# Single mutations in a minibinder against a MarR family regulator

## The starting design

The starting design was a three-helix minibinder of 63 residues, modelled against a largely helical surface of a MarR family transcriptional regulator from *Anaerofustis*. All structures and effects on binding described here were computed, and none was measured.

Target sequence: MSTVENLEFYFKRINDAMISYANNELKELDLTFSQMEVISFLIENKDKKIYQKDIERYFNLSHPTVIGLLKRLQTKELISINISSEDRRKRNIELTDKVFDIKEKMNCKMKEMEKYVRRFLDDDELTELERLLRIICENVIYNL

Starting binder sequence: SDSESASNFWATFMLNYTIERLKVSPEEAEKLRKALEEAKKKGEKAVTYFNLILFLILIVKGR

Backbone model:
Amino acid sequence: MSTVENLEFYFKRINDAMISYANNELKELDLTFSQMEVISFLIENKDKKIYQKDIERYFNLSHPTVIGLLKRLQTKELISINISSEDRRKRNIELTDKVFDIKEKMNCKMKEMEKYVRRFLDDDELTELERLLRIICENVIYNL
Amino acid sequence: SDSESASNFWATFMLNYTIERLKVSPEEAEKLRKALEEAKKKGEKAVTYFNLILFLILIVKGR
């Protein structure tokens, strides 16, 4: 293996370990990742009123498919669905406090992982890593 | 597929976590959101690299 191929191999292994570490928290929710993508969309748009149609449009999904996703999320109390008194076809989708509890737990797990990994690097190594990341970001990441 | 959805979910989570953790400006946050959407169009490998770079930035800057 070349040095470059070894780096790509380790990058993938690190990313897979991070995902595996965090997935332990999601396992108890019995949710598909498609359903979690809908939750992510709602979190990103928490300051707006989001209707079922917005989800259908953003994900390019059929009306019945979105109804099924929303019913599962509602049954697990991760969202609430509010029907407009003026137009019964408008279904406002809101996150519940349960979603923010889950987000807080996941944030805590990320902080633990940061601390754990940072313990293996001294200040000089962190400084060198920062220098290398700046070069990568300035020349690569925005051109991906 | 579930692998691709998992990668997309985690990249979105990592980006939002990084923005809040490092207090990234709204302007830079928007650039990063666009970069993630482009990576999602390119496929799982691009999303993986995006995700890892965010993690390394957190290690360096998230003291």

Helices 1 and 3 of the binder formed most of the interface. On helix 1, F9, W10, F13, M14 and Y17 covered a nonpolar surface that included target F33, M36, M106 and M110. On helix 3, L52, F55, L56, I59 and V60 lay along target F11, I14, M18, M113, V117, L129 and L133. Helix 2 reached target Y142 and L144, and salt bridges to target E8, K103, E114 and E130 accompanied the hydrophobic contacts.

Each step introduced one mutation into the parent, the best design up to that point, and was compared with it.

## E38H

Replacing E38 on binder helix 2 with histidine was predicted to be harmless. Both side chains only grazed target L144, so the acid had no evident interaction to lose. The parent was kept.

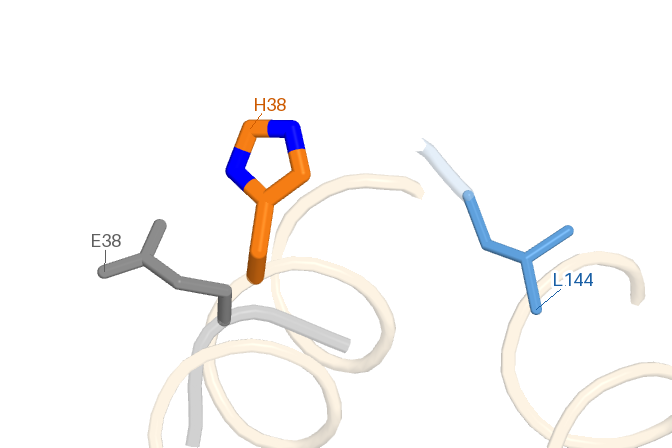
E38H beside target L144, with the old side chain in gray, the new one in orange and the target in blue. Dashes in these pictures mark polar contacts in a single prediction; the description keeps to bonds found in a majority of the models.

## F55N

The mutation F55N, on binder helix 3, was a predicted loss. The phenylalanine had rested against target M18, M113 and V117, whereas asparagine reached only M18. A short polar amide was probably a poor substitute for a broad ring among these hydrophobic side chains, and F55 was retained.

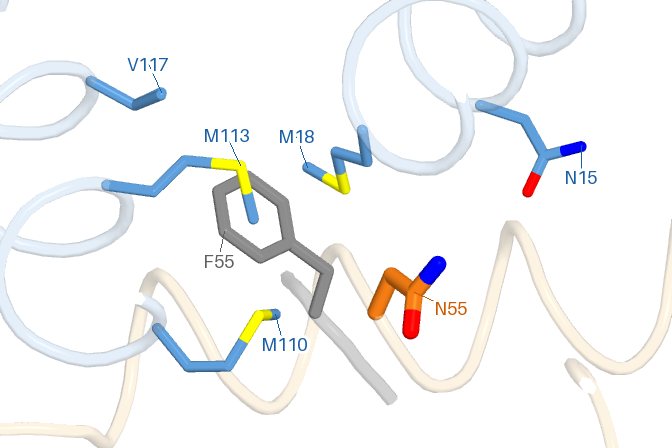
F55N with target N15, M18, M110, M113 and V117.

## L56V

Shortening binder L56 to valine left the score essentially unchanged. Valine preserved this helix 3 position's contact with target L133 and also met L129. The patch appeared to accept either aliphatic shape, and the mutation was not adopted.

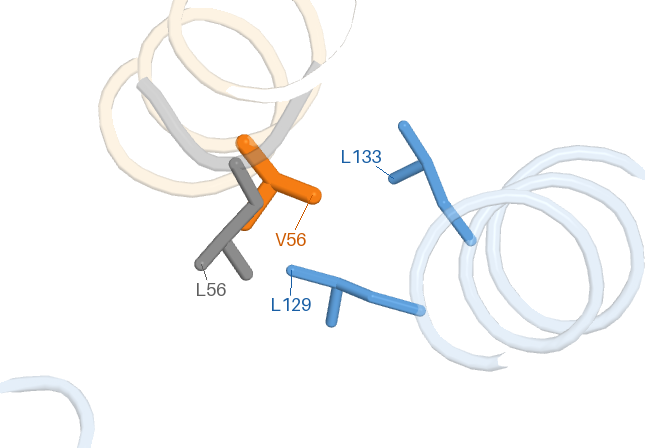
L56V next to target L129 and L133.

## E38L

Leucine in place of binder E38 was neutral in the calculation. It settled against target L144 more fully than glutamate had, as suits a nonpolar pair, but the closer contact brought no predicted advantage. Together with E38H, this suggested that the position mattered little, and the parent stood.

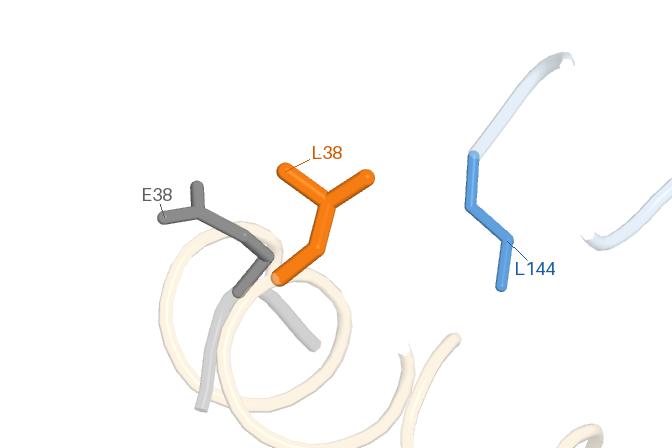
E38L alongside target L144.

## K61R

Exchanging K61 for arginine at the end of binder helix 3 was neither favored nor disfavored. Both residues formed a salt bridge with target E130, but arginine also lay near the positive charge of target R134. Attraction and repulsion may have offset each other, and lysine stayed.

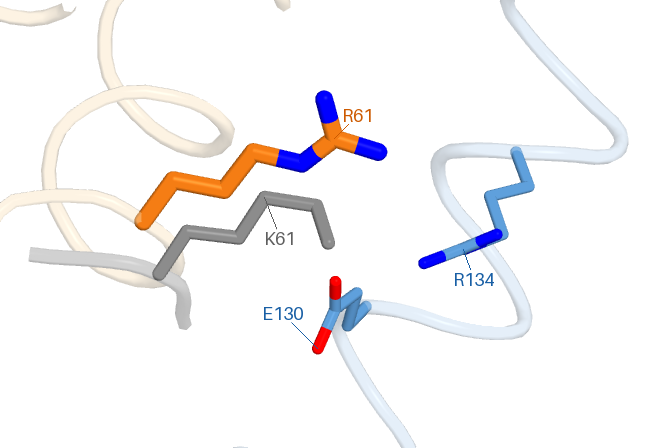
K61R with target E130 and R134.

## W10L

The mutation W10L, on binder helix 1, was predicted to stabilize the complex. Tryptophan had contacted target I19, A22, L26 and M106 and hydrogen-bonded to N23. Leucine gave these up and lay against target M18. Elsewhere, binder A6 met target I19, and binder S5 and E37 gained hydrogen bonds to target S34 and Y58, respectively.

The smaller side chain may have let the helix seat more comfortably, which would explain why a residue with such extensive contacts was worth replacing. This variant became the parent.

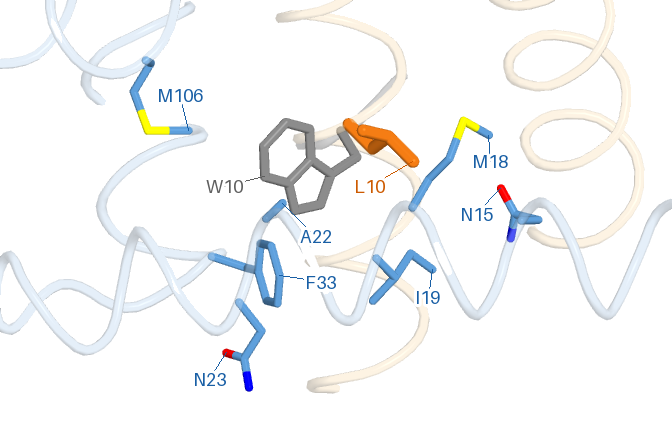
W10L among target N15, M18, I19, A22, N23, F33 and M106.

## M14F

Phenylalanine at binder M14, one turn further along helix 1, was inferior by the score. The ring kept methionine's contact with target M110 and added M18, so lost contacts did not explain the result. A rigid, bulky group may have crowded the space between these methionines. The mutation was discarded.

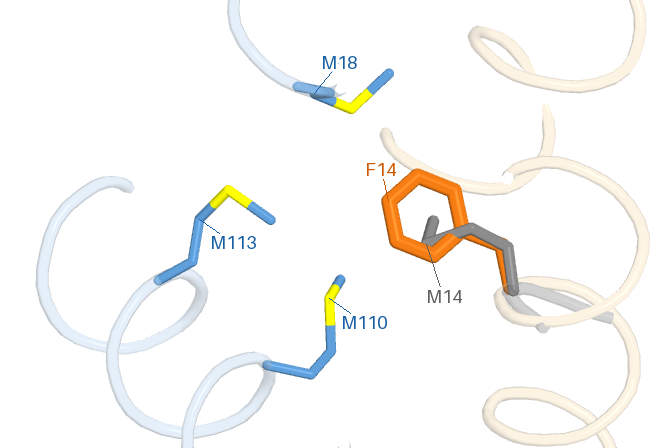
M14F with target M18, M110 and M113.

## L52V

On binder helix 3, L52V was favored by the calculation. Valine maintained leucine's contacts with target F11 and I14 and also touched N15. Nearby, binder T48 met target F11 and binder K45 lay against target E8, although the more distant hydrogen bond from binder E37 to target Y58 disappeared. The compact side chain plausibly allowed a closer fit at the start of the helix. L52V was carried forward with W10L.

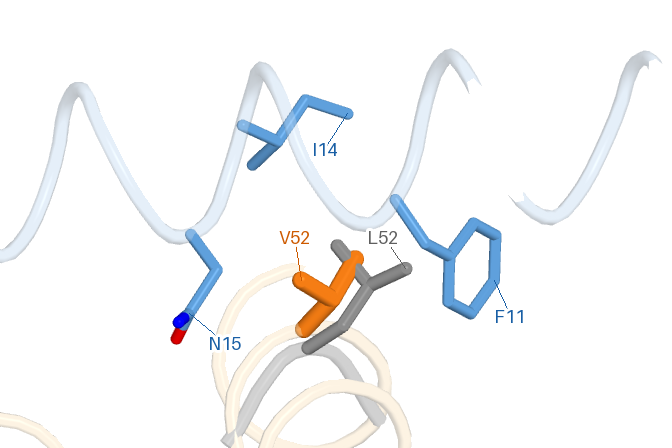
L52V against target F11, I14 and N15.

## R21V

Substituting valine for R21 on binder helix 1 made no appreciable predicted difference. Arginine had lain along target K111 and formed a salt bridge with E114, while valine made no consistent contact. Either the bridge contributed little, or new polar contacts from binder R63 to target D123, T127 and E130 compensated. The parent was unchanged.

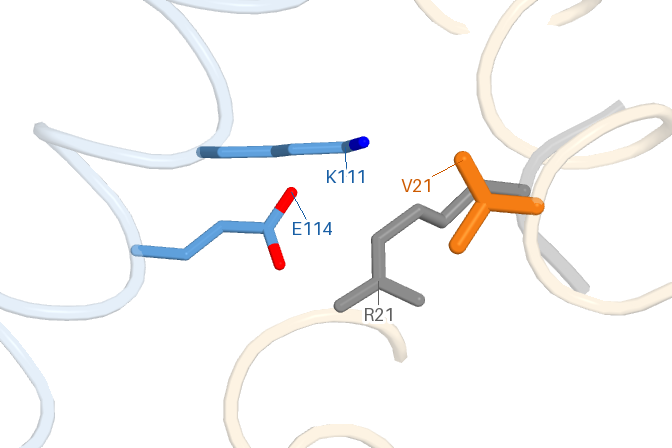
R21V near target K111 and E114.

## I59E

The mutation I59E, late in binder helix 3, was predicted to be harmful. Isoleucine had nestled against target E114, V117 and R118, with its backbone hydrogen-bonded to R118. Glutamate kept much of this and added hydrogen bonds to the target backbone at V117 and R118. These probably failed to repay the cost of placing a charge against nonpolar V117 and beside acidic E114. Isoleucine was retained.

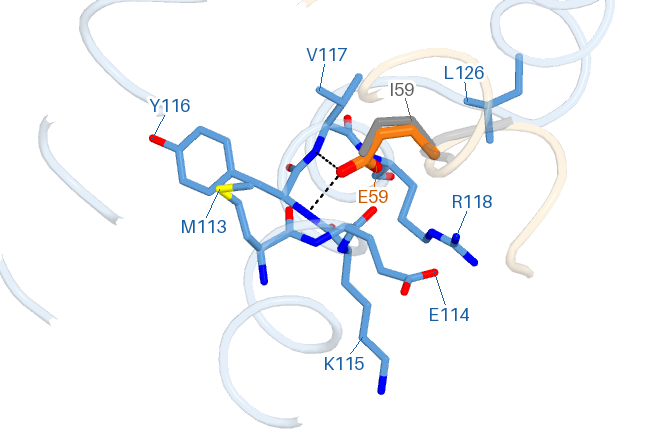
I59E with the target stretch from M113 to R118, and L126.

## K42V

Changing K42 on binder helix 2 to valine was predicted to be harmless. In this parent the lysine only brushed target L144, and valine had no lasting contact with the target. Little seemed to be at stake at this edge of the interface, and the mutation was not kept.

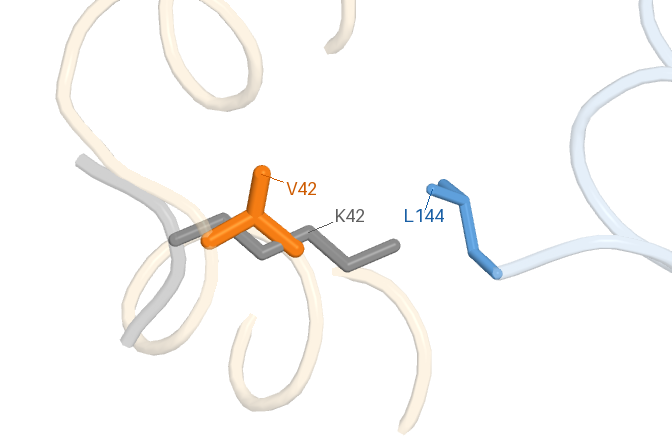
K42V near target L144.

## F9Q

Glutamine in place of F9 on binder helix 1 scored on a par with the parent. The ring had touched target F33, M36 and M106; glutamine held on to F33 and hydrogen-bonded to S34. Binder D2 also gained hydrogen bonds to target S62 and T65. Polar contacts may thus have made up for the lost nonpolar ones, and F9 remained.

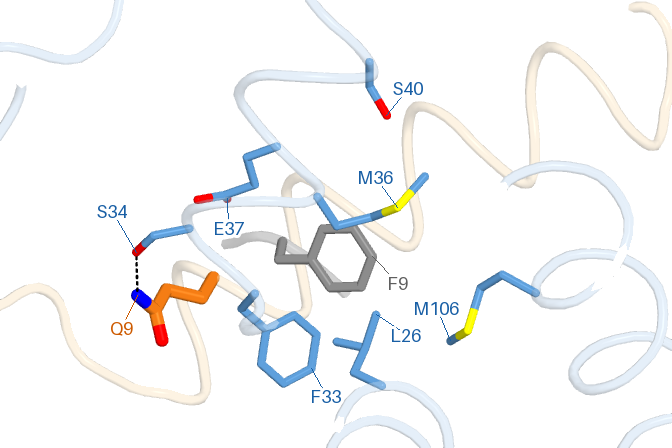
F9Q among target L26, F33, S34, M36, E37, S40 and M106.

## I59R

Arginine at binder I59 produced a large predicted loss. It lay against target M113, E114 and V117, but lost both the packing and the backbone hydrogen bond that isoleucine had made with R118. A long cation was probably hard to accommodate beside that target arginine. Since both charges had been disfavored, the position appeared to need a nonpolar side chain, and the parent was kept.

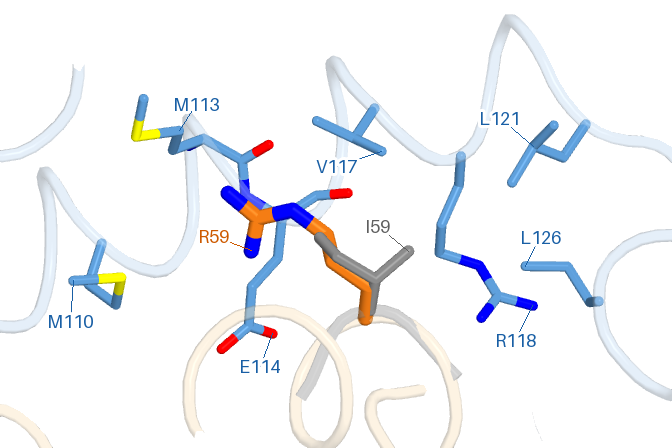
I59R with target M110, M113, E114, V117, R118, L121 and L126.

## S5R

Near the start of binder helix 1, S5R was neutral by the score. Serine's hydrogen bonds to target S34 and E37 gave way to a salt bridge with that same glutamate and contact with target F33. The exchange seemed roughly even, and serine was left in place.

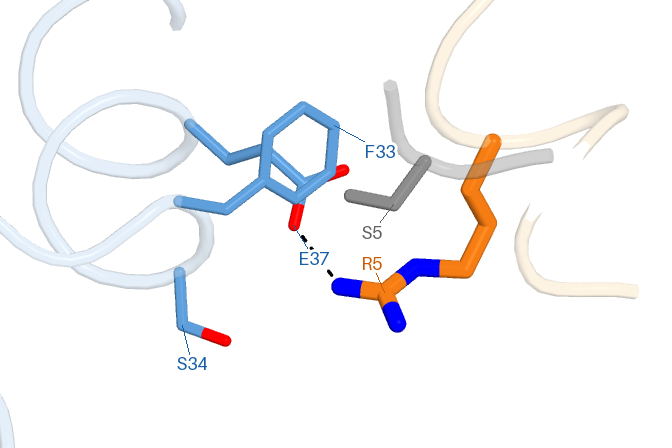
S5R beside target F33, S34 and E37.

## M14T

Threonine at binder M14 was a predicted gain. It kept the contact with target M110 and relinquished the one methionine had made with M18 in this parent. Binder L10 now reached target I19, binder F13 met target N107, and binder E37 recovered its hydrogen bond to target Y58.

Read alongside M14F, the result suggested that less bulk here allowed neighboring residues to fit better. M14T joined W10L and L52V in the parent.

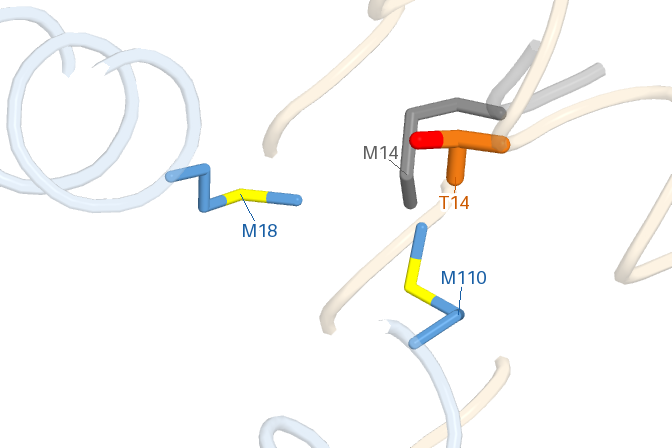
M14T with target M18 and M110.

## F9L

Leucine at binder F9 was predicted to destabilize the complex. It still touched target F33 and M36 but traded M106 for E37. Binder F13 also lost contact with target N107 and M110, and binder S5 lost its hydrogen bond to target S34.

Glutamine had been tolerated in an earlier parent, so loss of the ring alone was an unlikely explanation. Leucine may have disturbed its neighbors without offering glutamine's compensating hydrogen bond. It was not adopted.

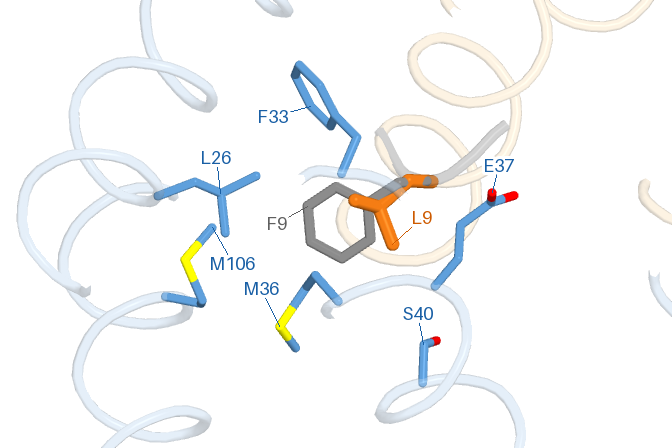
F9L among target L26, F33, M36, E37, S40 and M106.

## F13Q

The mutation F13Q, in the middle of binder helix 1, brought neither a predicted gain nor a loss. Phenylalanine had covered target M106, N107 and M110, whereas glutamine touched M36 and M106 and hydrogen-bonded to S40. As at binder position 9, a nearby target serine seemed to make an amide acceptable. The parent was retained.

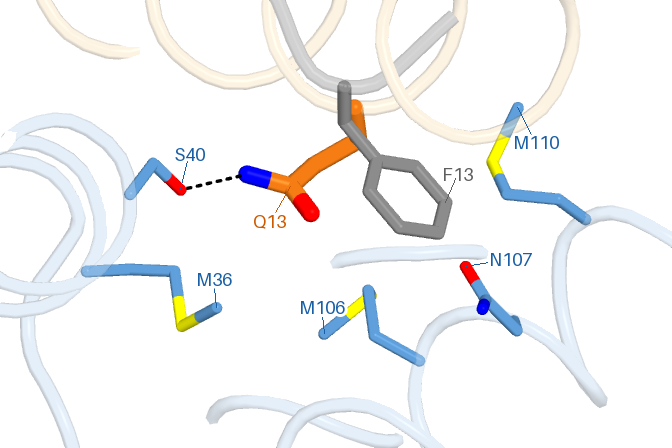
F13Q with target M36, S40, M106, N107 and M110.

## K61E

Reversing the charge of binder K61 with glutamate had little effect on the score. Lysine had paired with target E130 while lying close to R134. Glutamate removed the salt bridge and sat near the like charge of E130, but also ended the repulsion from R134. With both charges present on the target, the site apparently had no strong preference, and lysine was kept.

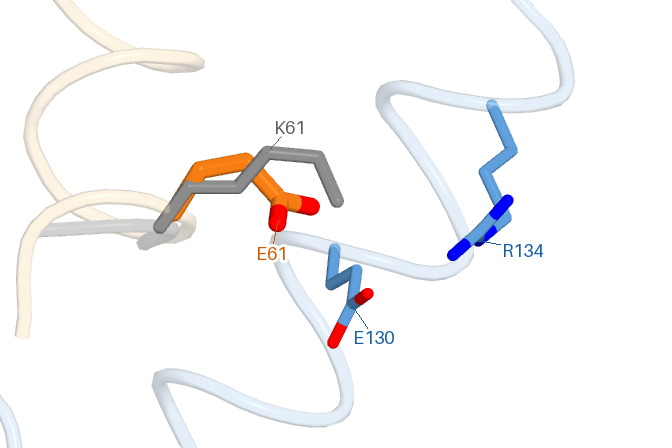
K61E beside target E130 and R134.

## The design with W10L, L52V and M14T

The best design overall combined W10L, L52V and M14T, and was far superior to the starting design by the score. Its interface was predicted with confidence.

Final binder sequence: SDSESASNFLATFTLNYTIERLKVSPEEAEKLRKALEEAKKKGEKAVTYFNVILFLILIVKGR

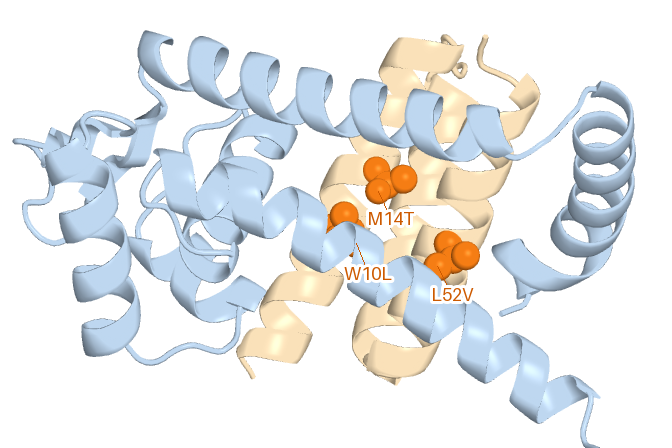
The final complex, with the target in pale blue, the binder in pale orange and the side chains changed by W10L, L52V and M14T as orange spheres.

## What the predictions favored

The predictions favored a hydrophobic face on binder helix 3, with a large nonpolar residue at position 55 against target M18, M113 and V117, and an aliphatic residue at 59 beside target V117 and R118. Elsewhere they favored reduced bulk: leucine at binder position 10 against target M18 and I19, threonine at 14 against target M110, and valine at 52 against target F11, I14 and N15.

Binder positions 9 and 13 accepted phenylalanine or a glutamine that hydrogen-bonded to a target serine, and position 56 accepted leucine or valine. Positions 5, 21, 38, 42 and 61 were indifferent to the mutations tried, even those that made or broke salt bridges. The choices to avoid, by the calculation, were a small polar residue at 55, an aromatic ring at 14, leucine at 9, and a charge at 59, above all arginine.